Side-chain replacements in a minibinder for a WxL domain protein

The target was a WxL domain-containing protein from the Terrabacteria group, possibly a single domain of it. Its site consisted mainly of two β-strands and nearby loops. All structures and binding changes described here were computed, not measured.

Target sequence: MIAHLMLCDHAQVAGGKLFINGGGISRFFGPGLPPGTSIALLLLVPWEQTNAPIHLELQLLTQDGHAVRDSDGADVRAQAQTEVGRPAGIEPEVPIDLPIAFNVGGLGLPASRYTRRQSVNGATHEAWQLSFSVINDATAS

Starting binder, 63 residues: HAIIDLAELGVHAEFDLEVKDGRAAVRSADLTNKKGERYRVIATLFADGYSQQIDVIPLPPPN

Computed backbone of the complex, before any changes:
Amino acid sequence: MIAHLMLCDHAQVAGGKLFINGGGISRFFGPGLPPGTSIALLLLVPWEQTNAPIHLELQLLTQDGHAVRDSDGADVRAQAQTEVGRPAGIEPEVPIDLPIAFNVGGLGLPASRYTRRQSVNGATHEAWQLSFSVINDATAS
Amino acid sequence: HAIIDLAELGVHAEFDLEVKDGRAAVRSADLTNKKGERYRVIATLFADGYSQQIDVIPLPPPN
């Protein structure tokens, strides 16, 4: 399984494709993520893993690798469980694209470094995570 | 068929979506966190049966 992860201003799924606006963000200014902050995911599902459940989890981690928690002590996370079929006429050597867009914004985070980490069926990989910084704005009040 | 579970911004939503008759499935929930901030969470499962989009939209405070 190959997975791609991108932080962006907005992502849309249409026609089996991702449309990504403002992709490639590593720094956010002010007290937390701005409105409209988004995560674009593209999984390339090999033929051998089609017709079986795929469980995706997207965590938010502190710089120490612990789950970011909201004020209720609950982990900040998103997850999806889905299954990709095998369309007729598709060659087994060509993986099936699975695009997923998460348009989430306004998360108040203290200034620090954070990581969005994707897991697939309980497995993690260095290529399935992105780090970003929240930086205090000198004019923030 | 897809199950989408989101815990973000102090709100938690879970959706169970299934494509019927080749049409996209859309579900939504209006949620309020403990700070009184309101959000509409919209989950879409597209007609291919697996592509997805999740939108979290801030709602205005009640008057």
């Amino acid at each position: 399984m190959i997975a791609h992860l991108m932080l962006c201003d907005h992502a849309q799924v249409a026609g089996g494709k991702l449309f990504i606006n403002g992709g490639g963000i590593s720094r956010f200014f002010g007290p937390g993520l701005p409105p409209g902050t988004s995560i674009a995911l593209l999984l390339l599902v090999p033929w051998e893993q089609t017709n079986a459940p795929i469980h995706l989890e997207l965590q938010l981690l502190t710089q120490d690798g612990h789950a970011v928690r909201d004020s209720d002590g609950a982990d900040v996370r998103a997850q999806a469980q889905t299954e990709v079929g095998r369309p007729a006429g598709i060659e087994p050597e060509v993986p099936i694209d699975l695009p997923i867009a998460f348009n989430v914004g306004g998360l108040g985070l203290p200034a620090s470094r954070y990581t969005r980490r994707q897991s697939v069926n309980g497995a993690t990989h260095e290529a399935w995570q992105l780090s970003f910084s929240v930086i205090n704005d000198a004019t923030a009040s | 068929h897809a199950i989408i579970d989101l815990a973000e911004l102090g709100v938690h939503a879970e959706f169970d979506l299934e494509v019927k008759d080749g049409r996209a499935a859309v579900r939504s929930a209006d949620l309020t966190n403990k700070k009184g901030e309101r959000y509409r969470v919209i989950a879409t499962l597209f007609a291919d049966g697996y592509s997805q989009q999740i939108d979290v939209i801030p709602l205005p405070p009640p008057n």

The binder's first strand paired with target R77 to Q81, and its fifth with target P99 to N103. Every replacement was in the binder, and each variant was made from and compared with the current lead, initially the starting design.

The first variant was I3K+L6A+Y50F+D55E. I3 had paired its backbone with target Q81, L6 rested on target A78, Y50 lay against target V84, I96 and L98, and D55 hydrogen-bonded to target N103. Computed binding fell sharply. The complex could not be placed reliably, and no single replacement could be blamed.

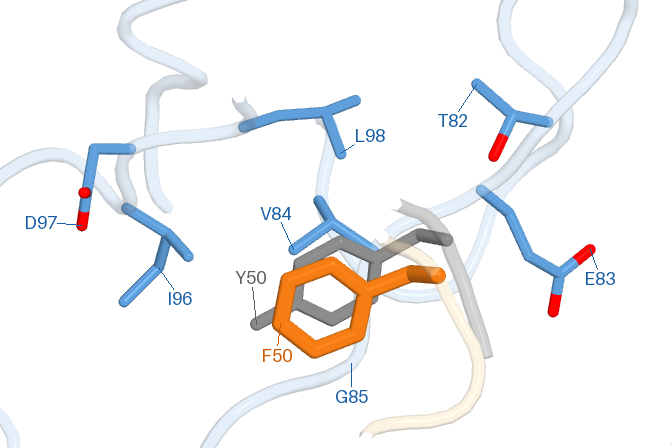
Y50F near target V84, I96 and L98, with the old side chain gray, the new one orange and target residues blue. Here and below, any dashes link polar atoms that lie close in one sampled model; the text counts only contacts that most of the models share.

L9D changed a loop leucine lying against target G105, G106 and L107. Predicted affinity stayed about level, and the lead was kept. The aspartate only grazed target D70, S71 and L107, suggesting that the leucine's contacts contributed little.

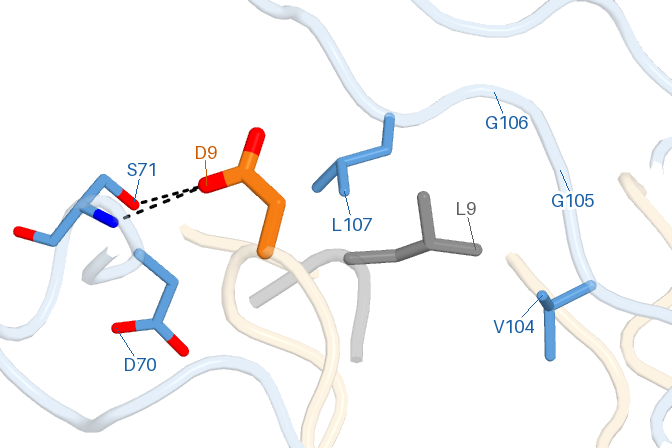
L9D with target D70, S71 and V104 to L107.

In the fifth strand, Q53L replaced a glutamine that hydrogen-bonded to the backbone of target V13 and leaned on target A101. This was a much poorer predicted binder, with no dependable docking arrangement. Leucine is similar in size but has no side-chain hydrogen-bonding group, so the link to V13 probably mattered.

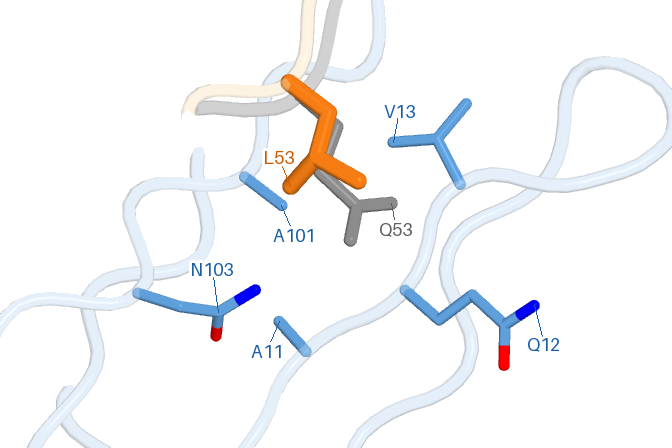
Q53L laid onto the earlier design's pose, near target Q12, V13 and A101.

S51I altered the loop residue just before that strand, a serine touching target P99. The variant was predicted to bind far more weakly, and its position on the target was uncertain. A bulky side chain branched close to the backbone may have fitted poorly here.

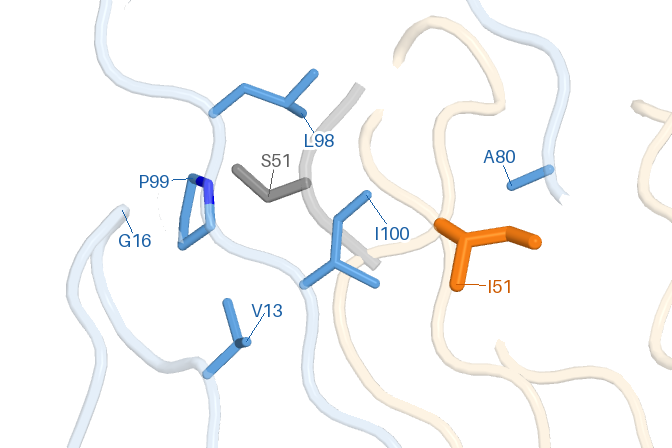
S51I laid onto the earlier design's pose, near target V13, G16 and P99.

Near the binder's N-terminus, A2Y replaced an alanine that just brushed target Q81 and T82. It was expected to reduce affinity greatly. No trustworthy complex emerged, and the alanine's faint contacts did not explain why.

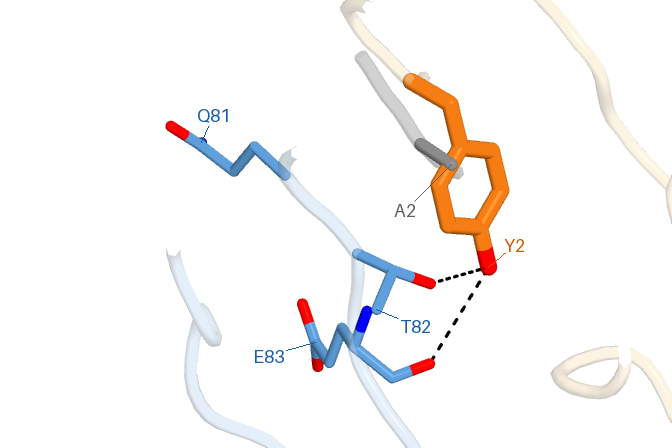
A2Y beside target Q81, T82 and E83.

Next came Q52M. The glutamine lay against target I100, with its backbone bonded to target P99 and A101. Computed binding went up, and this variant became the current lead. Methionine kept those contacts and also reached target A80 and T82. Its flexible, nonpolar chain probably filled the space between the two target strands better than an amide could.

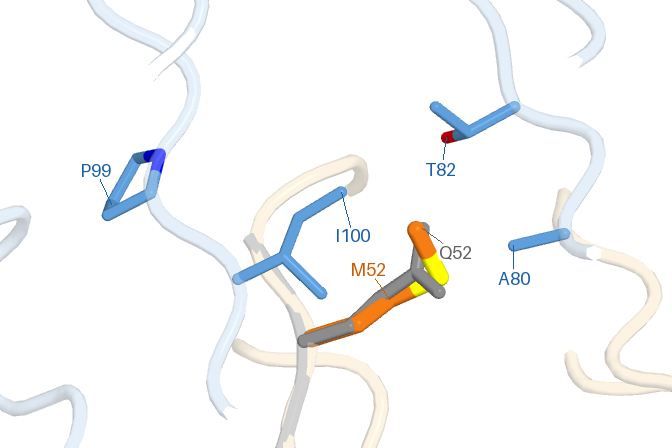
Q52M among target A80, T82, P99 and I100.

L6I+D55E changed the leucine on target A78 and the aspartate bonded to target N103. The pair was expected to hurt binding badly. I6 still met A78, but E55 touched N103 without a hydrogen bond. Binder D5 traded its salt bridge with target R77 for contacts with target Q79, and binder V56 left target V104. The longer acid may have disturbed the pairing, though the isoleucine could also have been responsible.

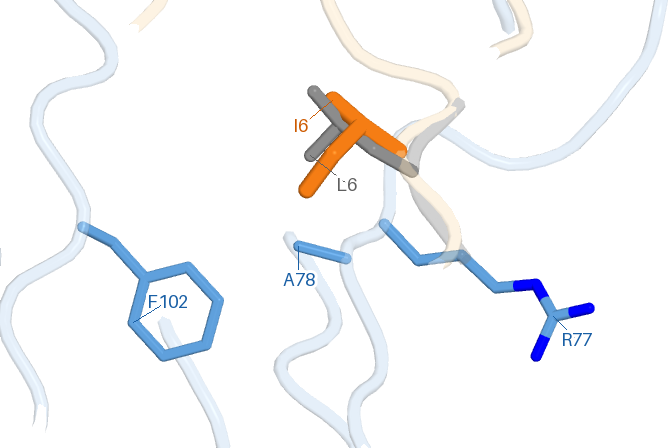
L6I near target R77, A78 and F102.

L6F+K35E altered the same leucine, along with a loop lysine that skimmed target S71. Computed binding hardly moved, so neither was kept. F6 made only glancing contact with target R77, A78 and V104, while E35 hydrogen-bonded to S71. Either both changes were tolerated or a gain offset a loss.

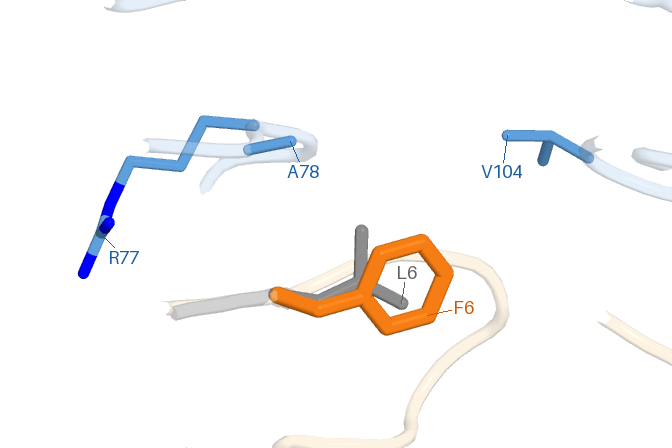
L6F near target R77, A78 and V104.

I3H+A7Q+Y50H+I54V touched both paired strands and a loop. I3 had backbone pairing with target Q81, A7 paired with and touched target R77, and Y50 covered target V84, I96 and L98. I54 paired with target A101 and N103 and contacted target F102. The variant was predicted to bind more tightly, and all four replacements entered the current lead. Backbone pairing survived, V54 still met F102, and H50 kept V84 and L98. Q7 added a hydrogen bond to target D70 and contact with target A74, a plausible source of the gain, although it was never tested alone.

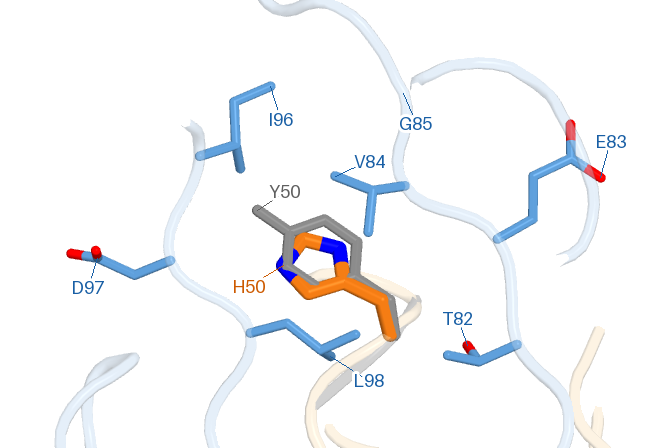
Y50H beside target V84, I96, D97 and L98.

M52R replaced the methionine nestled among target A80, T82 and I100. Computed binding dropped steeply. Arginine kept the backbone pairing and added hydrogen bonds to T82 and the backbone of target Q81, but lost A80. Those bonds probably could not repay the cost of putting a charge in a largely nonpolar space.

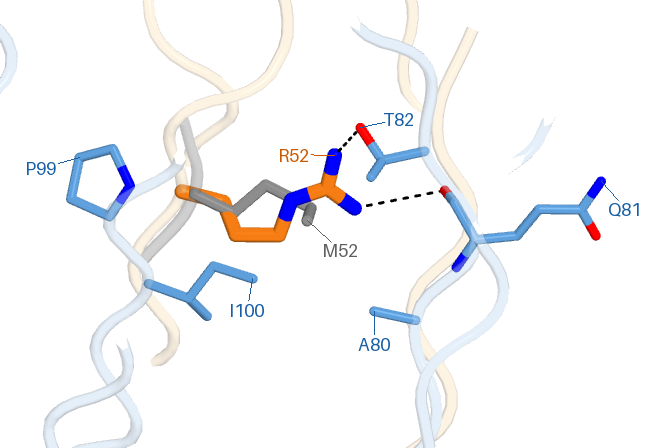
M52R among target A80, Q81, T82 and I100.

In A2V+D5E+D48S+V54L, the original A2 had grazed target Q81 and T82, and D48 had grazed target G16. D5 paired with target Q79, and V54 sat against target F102. The combination was expected to reduce affinity and was dropped. V2 now contacted T82, E5 added a hydrogen bond to Q79, and L54 kept valine's contacts. S48 had no lasting contact, and binder K35 came away from target S71. These mixed changes did not single out a cause.

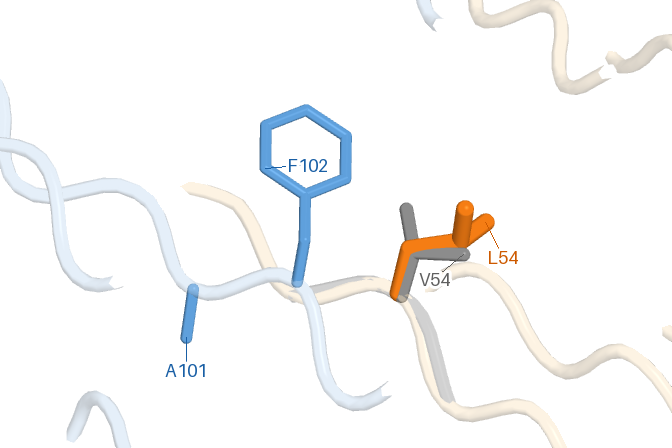
V54L beside target A101 and F102.

M52D put an aspartate in place of the methionine touching target A80, T82 and I100. The variant was predicted to bind much more weakly. It had no reliable bound arrangement. Together with the glutamine and arginine results, this suggested that the position favored a nonpolar chain and disfavored either charge.

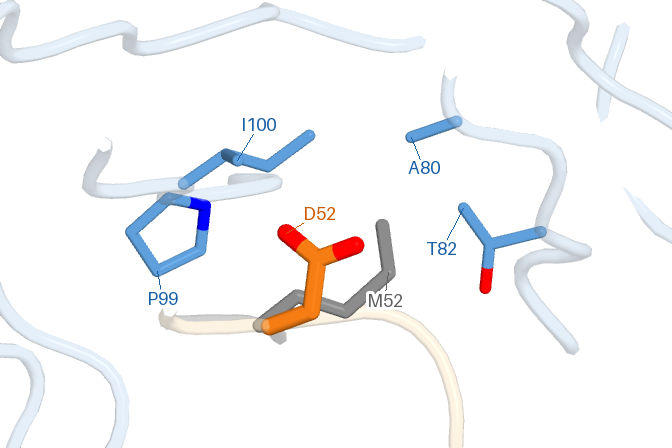
M52D laid onto the earlier design's pose, among target A80, T82 and I100.

Q7K+E8N changed neighbors in the first strand. Q7 hydrogen-bonded to target D70 and touched target A74 and R77, while E8 touched target V76 and formed a salt bridge with target R116. Expected affinity was essentially unchanged, and the lead stood. K7 kept its backbone pairing but lost D70 and A74 and brought a positive charge close to R77. N8 made only light contacts. Apparently neither the Q7 side-chain bond nor the salt bridge was indispensable.

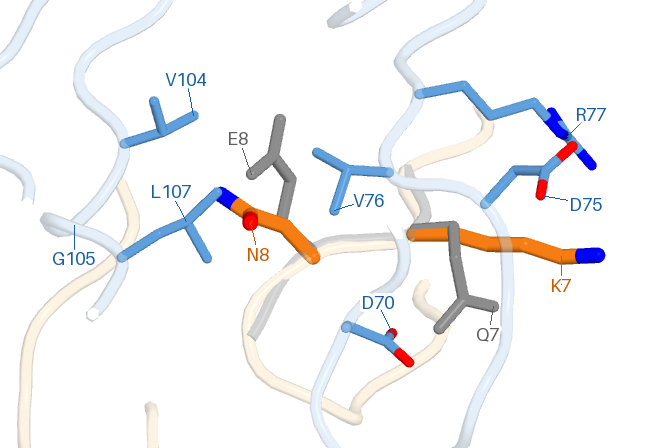
Q7K+E8N near target D70, V76, R77 and L107.

D5K+E8T replaced two acids, one paired through its backbone with target Q79 and the other contacting target V76 and R116. This was a better predicted binder, and it became the current lead. K5 kept the pairing and lay along Q79. T8 gave up the salt bridge and only brushed target D70, V76 and L107, while the backbone of binder L9 gained a hydrogen bond to D70. Removing negative charge may have eased the approach to that acidic target loop, but the two replacements could not be credited separately.

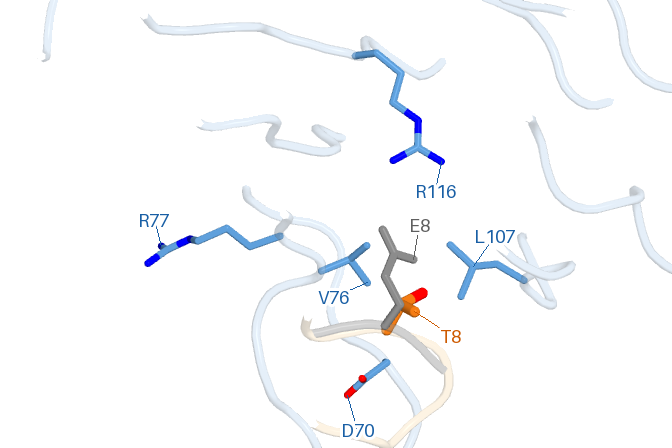
E8T near target D70, V76, L107 and R116.

At the end of the fifth strand, V56I enlarged a valine that paired with target N103 and touched target V104. Computed binding held steady, and valine was retained. Isoleucine made the same contacts, so its extra carbon seemed to add nothing.

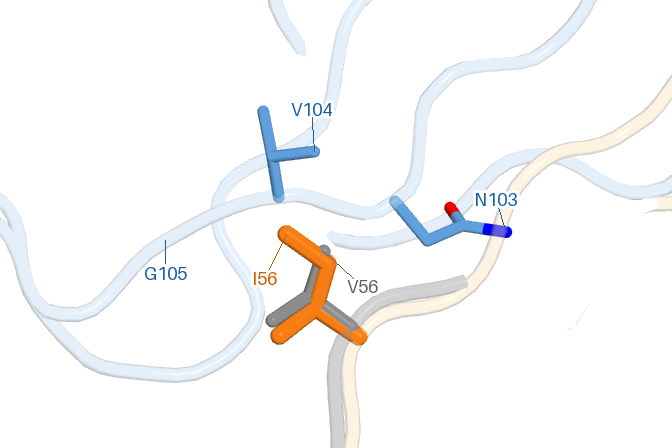
V56I beside target N103, V104 and G105.

K5R+F46Y changed the lysine along target Q79 and a loop phenylalanine against target V13. The variant was predicted to bind about as well as the lead, which stayed in place. R5 reproduced the lysine's contacts, and Y46 added a hydrogen bond to the V13 backbone. That bond may simply have replaced one with water.

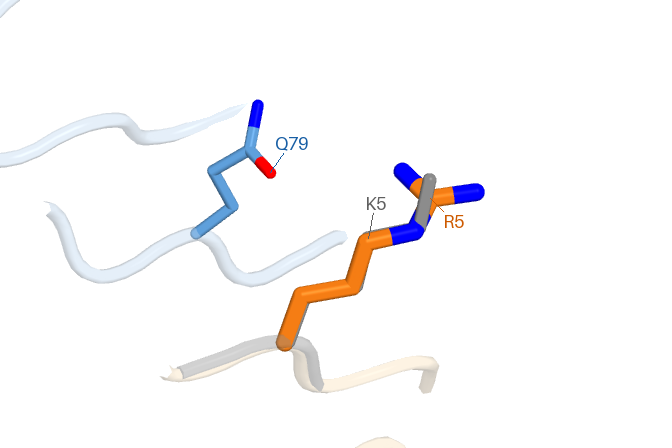
K5R beside target Q79.

F46R+V54P replaced the same phenylalanine and the valine that paired with target A101 and N103 beside target F102. Computed binding went down by a wide margin. R46 still touched target V13 and bonded to its backbone. P54 kept F102 and N103 but lost the bond to A101, which also lost contact with binder Q53. Proline has no backbone NH to donate, making broken strand pairing the likely cause, though arginine may have contributed.

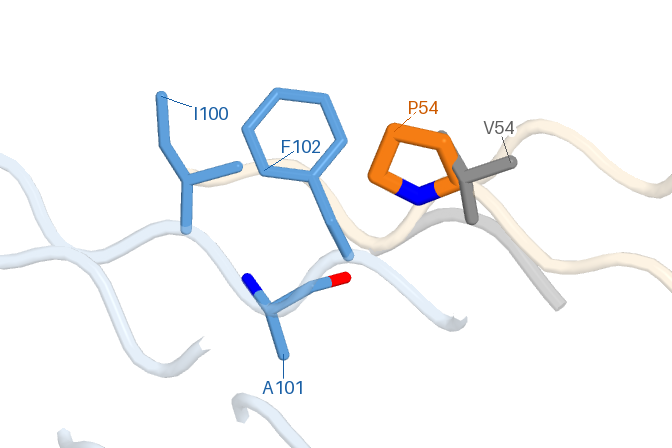
V54P beside target I100, A101 and F102.

Another variant was L9Q+V11I+F46A+S51H. L9 had touched target G105 and L107 and bonded through its backbone to target D70, which V11 grazed. F46 rested on target V13, and S51 on target P99. Together the replacements were expected to hurt binding, and none was kept. Q9 bonded to the backbone of target G106 instead, I11 still grazed D70, and H51 reached target V13, G16 and P99. A46 had no stable contact, and binder H50 lost a hydrogen bond to the backbone of target D97. Losing the ring at 46 or the bonds to D70 and D97 could have outweighed the additions.

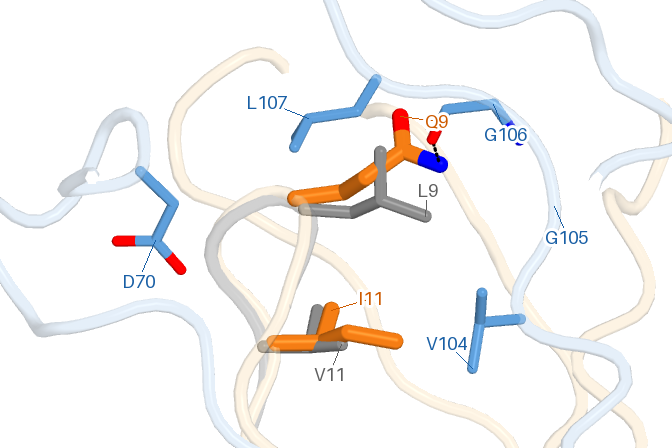
L9Q+V11I near target D70 and G105 to L107.

H50F+V54H changed the histidine that touched target V84 and L98 and bonded to the target D97 backbone, plus the valine beside target F102. The result was a poorer predicted binder. F50 gained target I96 but lost the D97 bond, while H54 kept the valine's contacts. The missing bond, or a polar ring next to F102, might explain the decline.

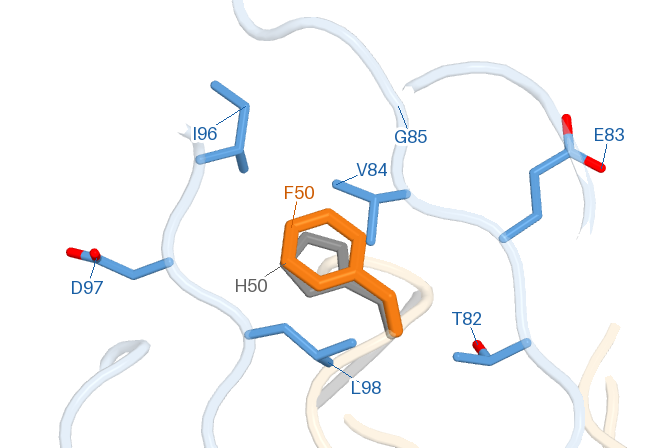
H50F beside target V84, I96, D97 and L98.

The best design overall was the lead reached with D5K+E8T, carrying I3H+D5K+A7Q+E8T+Y50H+Q52M+I54V relative to the start. It was predicted to bind far more tightly than the starting design, with a confidently modelled interface.

Final binder: HAHIKLQTLGVHAEFDLEVKDGRAAVRSADLTNKKGERYRVIATLFADGHSMQVDVIPLPPPN

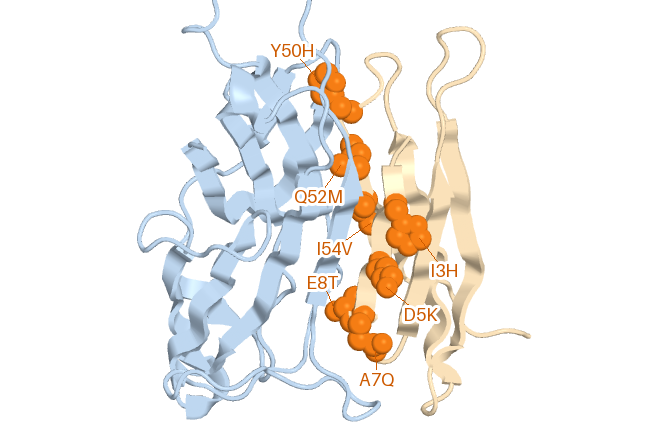
The whole final complex, with the target pale blue, the binder pale orange and side chains that differ from the start as orange spheres.

For this target, the predictions favored backbone pairing along both strands: binder positions 3, 5 and 7 with target Q81, Q79 and R77, and binder positions 52, 54 and 56 with target P99, A101 and N103. The clearest side-chain preference was a flexible, nonpolar methionine at 52, reaching target A80, T82 and I100. Glutamine at 53, bonded to the target V13 backbone, and a small serine at 51 were also favored. Branched nonpolar residues suited 54 and 56, against target F102 and V104.

Evidence from combined replacements was less certain. It supported an aromatic ring at binder position 46, histidine at 50 and aspartate at 55, along with a basic residue at 5 and neutral polar residues at 7 and 8. The predictions argued against charge at 52, leucine at 53, isoleucine at 51, tyrosine at 2 and probably proline at 54. Added hydrogen bonds did not by themselves improve computed binding, particularly when nonpolar contact or strand pairing was lost.